Substitutions in an antibody Fv designed against a DUF3010 family protein

The target was a DUF3010 family protein from uncultured Treponema sp.

Target sequence: MHIGIEVKKQEIIIVSSNAIKNDLIPGYSVKLSLDNDEISECIDFKKSLKMLFEEKQVSQISLIVGNSDSSKIRIIIEYLIQEVSYQLNILINTYSSTAIKKLKDKFAKENKVDFSDYCSRFNLKKYQENAFLVTWRYGK

Starting Fv, with heavy and light chains each numbered sequentially: VH: EVHLVESGGALVKPGGSLKLSCAASGFTFSSYGMSWVRQTPDKRLEWVATISSSGSSTYYPDSVKGQFTISRDNAKNTLYLQMSSLKSEDTAMYYCSIFYNKRFVYWGQGTSVTVSS VL: DVLMTQTPLSLPVSLGDQASISCKSSQSPFEWTALFLIEWYLQKPGQSPKLLVYKGGIQASGVPDRFSGSGSGTDFTLKISRVEAEDLGTYYCFQNDDDKKAFGGGTKLEIK

The two are predicted to dock like this:
């Protein structure tokens, strides 16, 4: 199972996909929050990630990462995701927010459809689109 | 040892007002958020209000917004619920609870409110 | 607003049985799962409720490993691998979304 992850403030947006080549189809979507930077909250966040990744048999992650201007909470969330992926031997690729725009343009050119219009077929909400897009076949 | 003791429950007529209290001990009260949760006679549970540790933020469901007011006095280690315009639907056992990391981690024994014409 | 539908209303068991309690959220099934917003509470007869499980599956302090939570989509489950006498009472699921907090209607776990 391939998942894409976007960090928005204190929460992550997860969208799963069957991103094996030509047919990008969403599976499920999850929200998860890191409410503060206390150790106990970070431990619980990792437990939730491990539960999800094991239960859904996640084998690949595409993570949208922030720039040097990222908040403390965002940096912690990105680190915890990468730590859990390493512990579980899950392949993880990272993408900058700038790369998302290029990826949308590539999708439109290759598939002859705007990505937002493509997402409407599945009743995806706007906030889910970037996490879904990053599961599209381009890794690091 | 953590103790939460609710008081002030009574029989009131519709349209009446009532103020509940919750006396806290055994923990640093000012460091924790607090909530009120009620249990109706049919055993259903309903979240009623939450207040931040400092008292600066309060949260309510739409069903009681504008009708109930949660407050706290950190110097007295006391949580309050001011209820107004009471209706028969407000008949319940009212519990106070410690709201830690967005969870109801400890509950008092409750105080009974009956609204009857 | 969110509605939490709990089934069954009553679950008779023998001691040592596995028990399974279901809870369903009224939220849109595709948009996201609420699994990590799900908590489970136990109210024993004559007592106030106590937290058992939070964030879908993390046991609260002092809760035995025989309690496990899971879910997919809008459907959530609490499992008790071997029911003991101390487990009897009414179980409530709870969806903890900032301003959209809702309890299920409860499931009474009782001896056959």
């Amino acid at each position: 199972m391939h998942i894409g992850i976007e960090v928005k403030k204190q929460e992550i947006i997860i969208v799963s996909s069957n991103a094996i080549k030509n047919d990008l189809i969403p599976g499920y979507s999850v929200k998860l929050s890191l409410d503060n930077d206390e150790i106990s909250e970070c431990i619980d966040f990792k437990k939730s990630l491990k539960m999800l990744f094991e239960e859904k048999q996640v084998s690949q992650i595409s993570l949208i990462v922030g720039n040097s201007d990222s908040s403390k909470i965002r940096i912690i969330i990105e680190y915890l995701i990468q730590e859990v992926s390493y512990q579980l031997n899950i392949l993880i690729n990272t993408y900058s927010s700038t790369a998302i725009k290029k990826l949308k343009d590539k999708f439109a050119k290759e598939n002859k459809v705007d990505f937002s219009d493509y997402c409407s077929r599945f009743n995806l909400k706007k906030y889910q689109e970037n996490a879904f897009l990053v599961t599209w076949r381009y890794g690091k | 040892e953590v103790h939460l003791v609710e008081s002030g429950g009574a029989l009131v007529k519709p349209g009446g007002s009532l103020k509940l209290s919750c006396a806290a001990s055994g923990f640093t009260f000012s460091s924790y958020g607090m909530s009120w949760v009620r249990q109706t006679p049919d055993k259903r549970l309903e979240w009623v209000a939450t207040i931040s540790s400092s008292g600066s933020s309060t949260y309510y469901p739409d069903s009681v917004k504008g009708q109930f007011t949660i407050s706290r006095d950190n110097a007295k280690n006391t949580l309050y619920l001011q209820m107004s315009s009471l209706k028969s639907e407000d008949t319940a056992m009212y519990y106070c609870s410690i709201f830690y990391n967005k969870r109801f981690v400890y509950w008092g024994q409750g105080t009974s409110v009956t609204v009857s014409s | 607003d969110v509605l939490m539908t709990q089934t069954p209303l009553s679950l008779p068991v023998s001691l040592g049985d596995q028990a399974s309690i279901s809870c369903k959220s009224s939220q849109s099934p595709f948009e996201w799962t609420a699994l990590f917003l799900i908590e489970w509470y136990l109210q024993k007869p004559g007592q106030s409720p106590k937290l058992l499980v939070y964030k879908g599956g993390i046991q609260a302090s002092g809760v035995p490993d025989r309690f496990s939570g899971s879910g997919s989509g809008t459907d959530f489950t609490l499992k008790i691998s071997r029911v003991e006498a101390e487990d009897l009472g009414t179980y409530y699921c709870f969806q903890n979304d900032d301003d959209k907090k809702a309890f299920g209607g409860g499931t009474k776990l009782e001896i056959k």

All structures and binding outcomes here were predicted by computer, and none was measured experimentally.

The first mutant, light F30W/W32D/G57I, ranked far worse than the starting design, which remained the template. In CDR-L1, F30 had packed against target P26 and L124, and W32 against target S29 and V30, while G57 in CDR-L2 only grazed target M51. The mutant could not be placed reliably on the target. Putting a charge beside a valine may have been costly, but the three substitutions could not be judged separately.

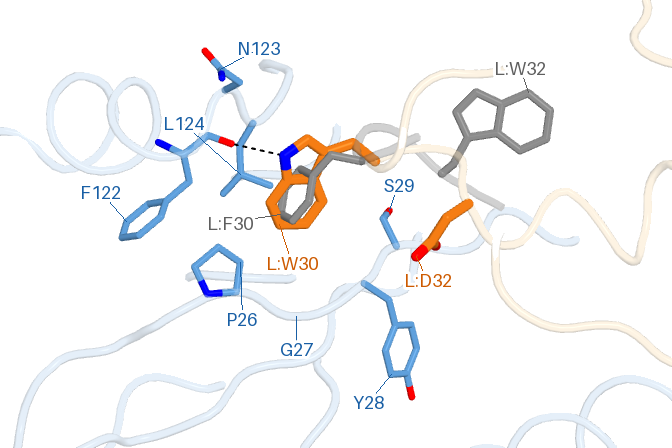
Light F30W/W32D near target P26, S29 and L124, with old side chains gray, new ones orange and target residues blue. Throughout, dashed lines are the polar contacts of just the one model drawn; the discussion ignores those that don't recur across predictions.

Heavy Y32K/Y100K with light F30N ranked better and became the template. Heavy position 32 in CDR-H1 had no consistent contact before or after, and heavy position 100 in CDR-H3 only brushed target E38. Light N30 gave up the phenylalanine's packing for a faint touch on target Y28 and S29, so that packing was evidently dispensable. The lysines may have complemented the acidic target surface nearby, though no direct contact explained the gain.

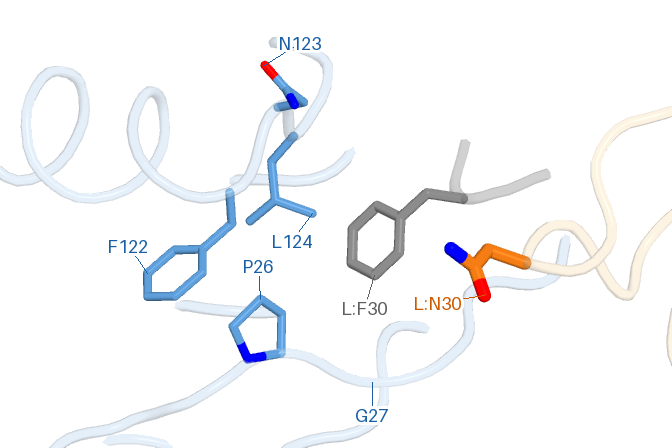
Light F30N near target P26, F122 and L124.

Heavy K102W was strongly disfavored by the calculation and was dropped. This CDR-H3 lysine had formed a salt bridge with D35 in a target loop, and with tryptophan there the complex had no dependable pose. A bulky, neutral ring cannot pair with a carboxylate as lysine does, which suggests that the charge pair helped anchor the loop.

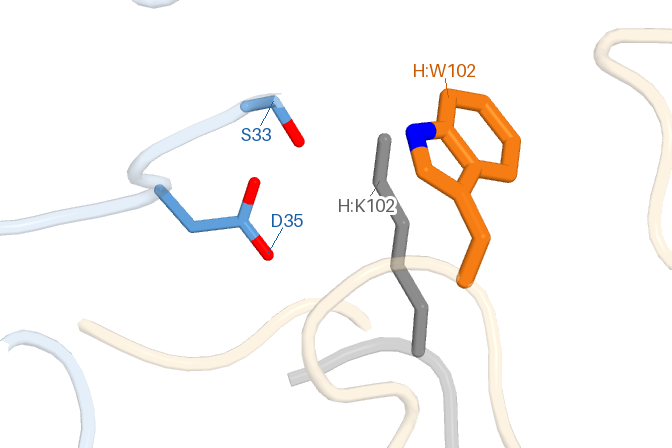
Heavy K102W beside target S33 and D35.

Light L35F was favored and carried forward. Neither side chain at this CDR-L1 position made steady contact with the target, but its neighbors changed. Light W32 gained packing against target V30 and L52 and lost a backbone hydrogen bond to target S29, while light F36 lost contact with target M51. The benefit was probably indirect, with the larger ring altering how the loop presented its other residues.

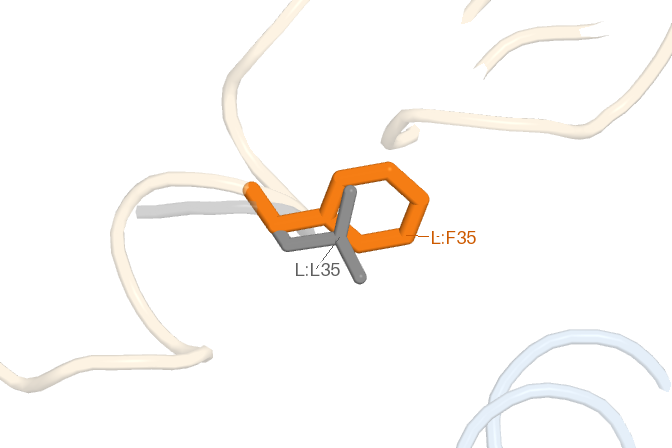
Light L35F, with no target residue close enough to be drawn.

Heavy N101K with light T33L/I58Q ranked far below the template and was set aside. Heavy N101 in CDR-H3 had hydrogen-bonded to target E41, light T33 in CDR-L1 to the backbone of target K31, and light I58 in CDR-L2 had packed along the target helix at D44, K47 and M51. No trustworthy pose emerged. Leucine lacks threonine's hydroxyl and glutamine is more polar than isoleucine, so several interactions were at risk together.

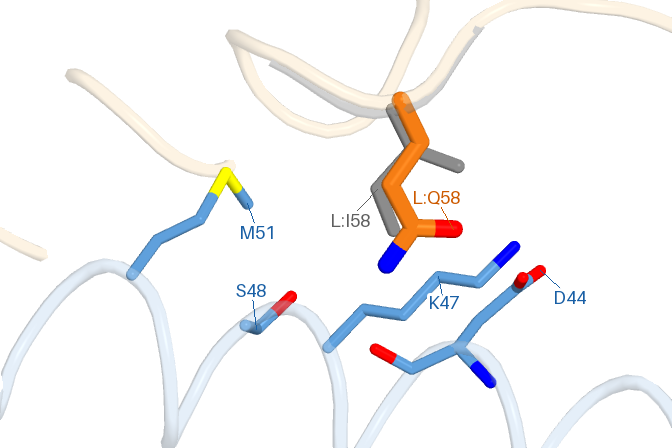
Light I58Q laid onto the template's pose, near target D44, K47, S48 and M51.

Light P29D/W32L/N96S ranked better and took over as the template. Light positions 29 in CDR-L1 and 96 in CDR-L3 made no lasting target contact in either form. Light W32 had lain against target V30, L52, E55 and K56; the smaller leucine kept V30 and K56 and added Y28. Heavy R103 in CDR-H3 also regained a salt bridge to target D44 that it had made in the starting design. Leucine plausibly suited this largely nonpolar patch, but the credit belonged to the three substitutions as a group.

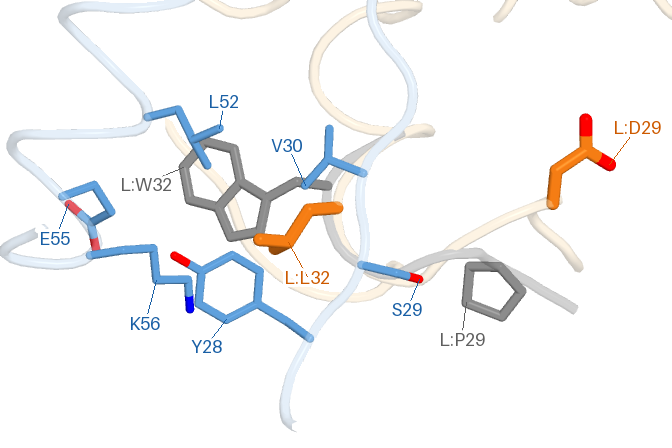
Light P29D/W32L near target Y28, V30, L52 and K56.

Heavy N101K, now on its own, ranked worse and was not kept. The asparagine had hydrogen-bonded to target N36 and E41 and packed against E41. Lysine instead made a salt bridge with E41 and a hydrogen bond to target S40. A new charge pair was therefore no guarantee of improvement. The compact amide may have fitted better because it linked the target's loop and helix, while heavy R103 and light K55 already supplied positive charge to E41.

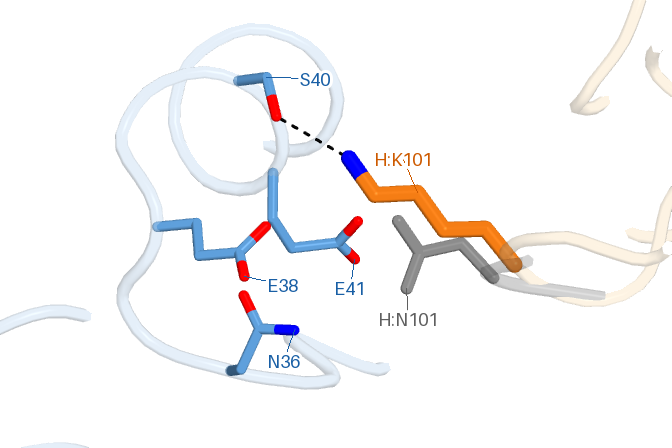
Heavy N101K among target N36, E38, S40 and E41.

The calculation disfavored light F36T, and the template stood. This CDR-L1 phenylalanine had packed between a target strand, at V30 and L32, and a target helix, at S48 and L52. Threonine retained only target L32 and hydrogen-bonded to the side chain and backbone of target S33. The pose shifted, moving light L32 from target Y28 and V30 to S29 and K31, and heavy N101 lost its bond to target N36. The new polar contacts apparently could not make up for a ring spanning strand and helix.

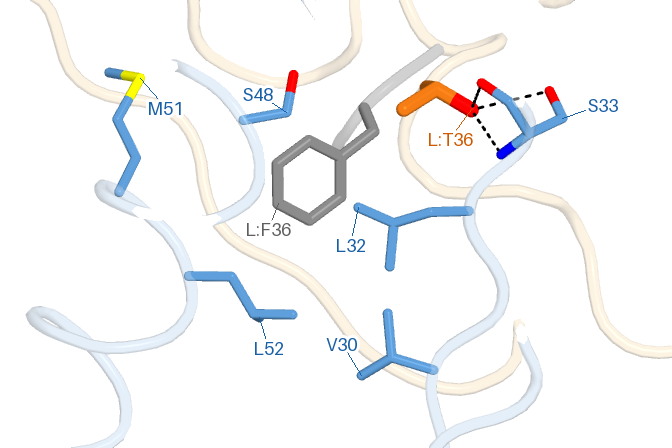
Light F36T near target V30, L32, S33, S48 and L52.

Heavy R103L with light F36H/Y54V ranked far worse and was discarded. Heavy R103 had formed salt bridges with target E41 and D44, and light Y54, a framework residue, had packed against D44 and hydrogen-bonded to it. The substitutions removed both polar partners of D44 and put a more polar ring in the phenylalanine's mostly hydrophobic site. The mutant's placement was uncertain, and any of these changes could have contributed.

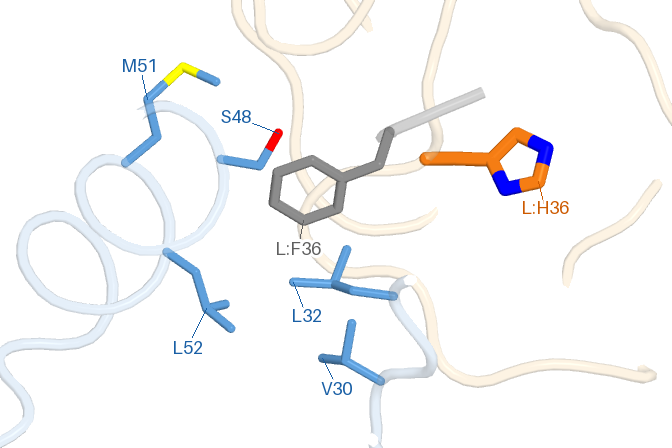
Light F36H laid onto the template's pose, near target V30, L32, S48 and L52.

Light F36K fell far behind the template and went no further. Lysine left the phenylalanine's site, packing against target K31 and forming a salt bridge with target E11 in a shifted pose. Light L32 moved from target V30 and K56 to L124 and Q128, and light T33 lost its bond to the target K31 backbone. Burying a charge among valine and leucine side chains is costly, which may explain the rearrangement.

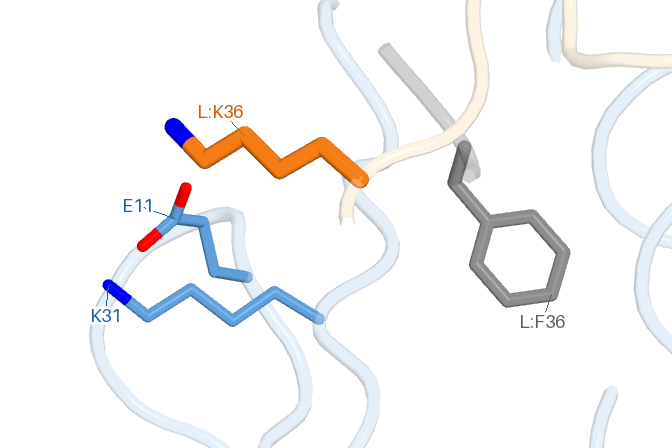
Light F36K with target E11 and K31, the template being laid onto the mutant's pose.

For light L32I/F36W/G57K, the ranking was far worse, so the template was retained. Light L32 had packed against target Y28, V30 and K56, light F36 had filled its site between strand and helix, and light G57 had scarcely reached target M51. No reliable pose was found. Branching at 32, a larger ring at 36 or a long charged side chain at 57 could each have disturbed the fit.

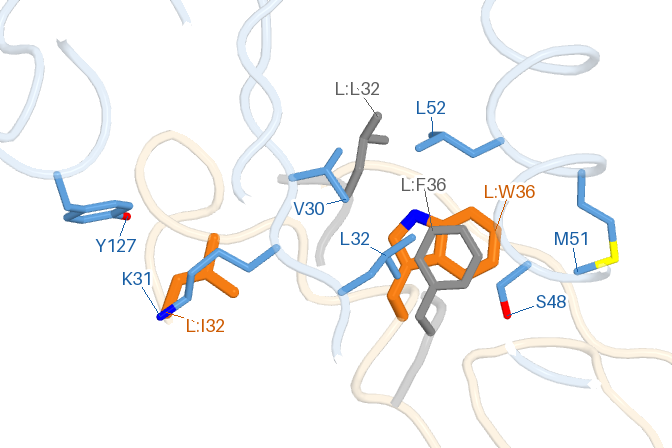
Light L32I/F36W near target V30, K31, L32, M51 and L52.

Heavy R103H with light N30I/F36W was also strongly disfavored and left behind. Histidine is shorter than arginine and mostly neutral, making it an unlikely replacement in the salt bridges to target E41 and D44. Light N30 had only skimmed target S29. Again there was no convincing pose. Tryptophan at light 36 had now appeared in two poorly ranked mutants, though never alone, so its own effect stayed uncertain.

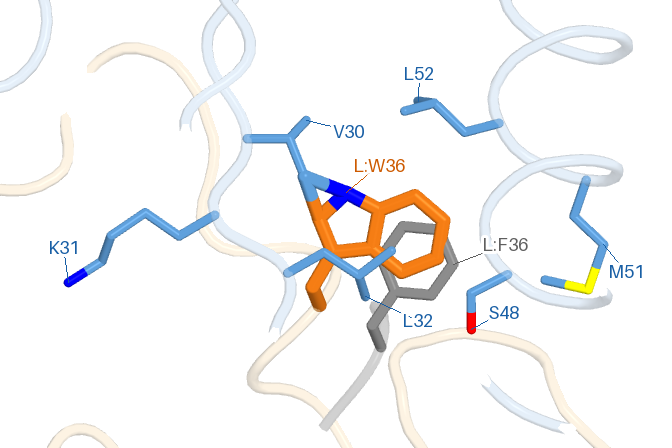
Light F36W near target V30, L32, S48, M51 and L52.

Light F36L ranked far worse and was rejected. Where phenylalanine had contacted target V30, L32, S48 and L52, leucine yielded no dependable pose at all. Hydrophobicity alone was thus insufficient, and the site probably needed the size and flat shape of the phenyl ring. The contacts did not explain why leucine fared worse than threonine.

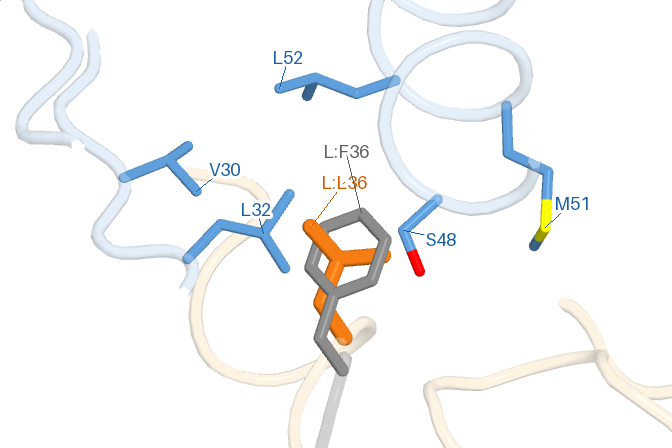
Light F36L near target V30, L32, S48 and L52.

Heavy K102N with light N30A/F36M was strongly disfavored, leaving the template in place. Asparagine removed the charge that had paired with target D35, methionine replaced the ring between strand and helix, and alanine replaced a residue barely in reach of target S29. The mutant could not be positioned with confidence. This agreed with the single substitutions at heavy 102 and light 36, without showing which loss mattered more.

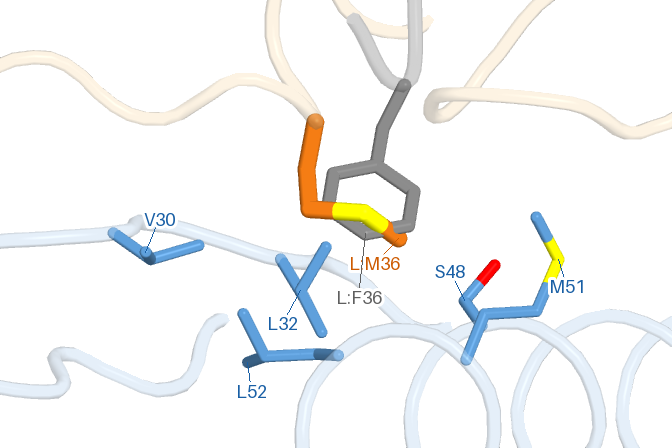
Light F36M near target V30, L32, M51 and L52.

Heavy N101S with light Y54F/I58L ranked far worse and was not adopted. Heavy S101 kept a hydrogen bond to target E41 but exchanged target N36 for D35. Light F54 still packed against target D44 but had no hydroxyl to bond with it, and light L58 touched target D44 and K47 as isoleucine had. The lost hydrogen bonds were plausible causes, though such modest changes did not clearly account for so large a drop.

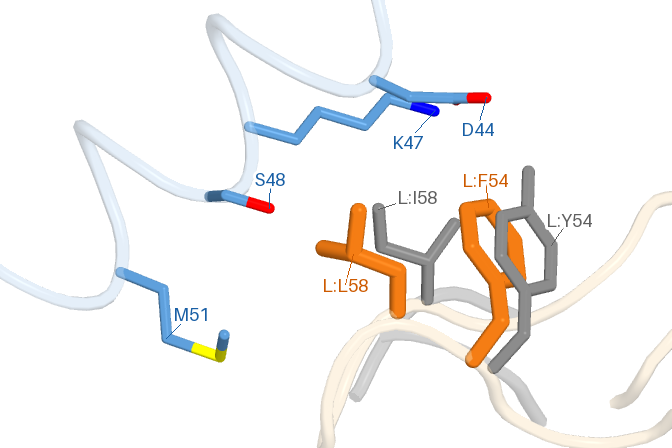
Light Y54F/I58L beside target D44, K47, S48 and M51.

Light T33I was disfavored by a wide margin and was not carried forward. Threonine's hydrogen bond to the target K31 backbone gave way to packing against target Y28 and V30 and a backbone bond with target S29. Light L32 lost target Y28 and K56. Light E31 gained a backbone bond to target S29, but light D97 and D98 came close to the like-charged target E11. The hydroxyl probably helped hold CDR-L1 in register along the strand.

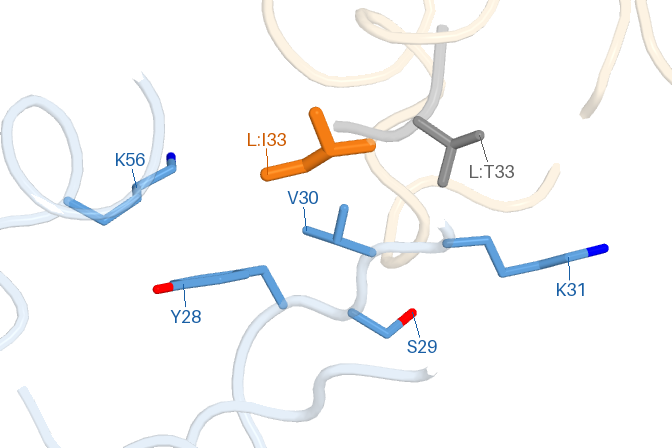
Light T33I near target Y28, S29, V30, K31 and K56.

The best design overall carried heavy Y32K/Y100K and light P29D/F30N/W32L/L35F/N96S. It ranked far better than the start and had a confidently predicted interface.

Final sequence: VH: EVHLVESGGALVKPGGSLKLSCAASGFTFSSKGMSWVRQTPDKRLEWVATISSSGSSTYYPDSVKGQFTISRDNAKNTLYLQMSSLKSEDTAMYYCSIFKNKRFVYWGQGTSVTVSS VL: DVLMTQTPLSLPVSLGDQASISCKSSQSDNELTAFFLIEWYLQKPGQSPKLLVYKGGIQASGVPDRFSGSGSGTDFTLKISRVEAEDLGTYYCFQSDDDKKAFGGGTKLEIK

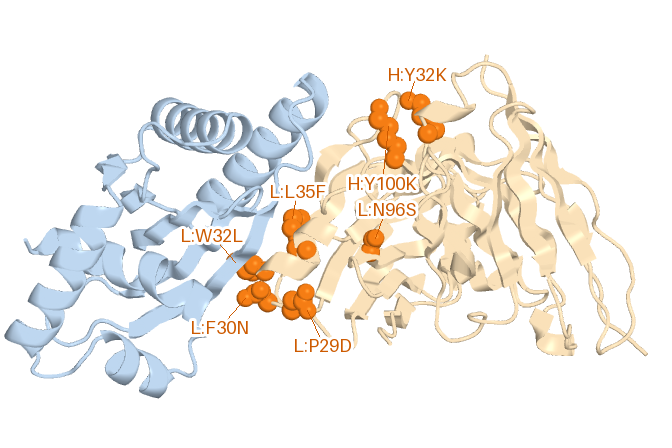
The final complex, with the target pale blue, the binder pale orange and side chains that differ from the start as orange spheres.

The predictions favored a binder that met two different surfaces. On the target's strand and adjoining helix, they favored phenylalanine at light 36 against V30, L32, S48 and L52, and threonine at light 33 bonding to the K31 backbone. Leucine at light 32 and isoleucine at light 58 supplied flanking packing, though neither was tested alone. Phenylalanine at light 35 helped without steady target contact.

On the target's acidic loop and helix, the predictions favored lysine at heavy 102 for D35 and asparagine at heavy 101 for N36 and E41. The best model also paired heavy R103 with target E41 and D44, light K55 with E41, and the light Y54 hydroxyl with D44, although these roles were never isolated. The changes to avoid, by these calculations, were replacing light F36 even with another hydrophobic residue, trading light T33 or heavy K102 for nonpolar bulk, and giving up the heavy N101 amide for the sake of another salt bridge.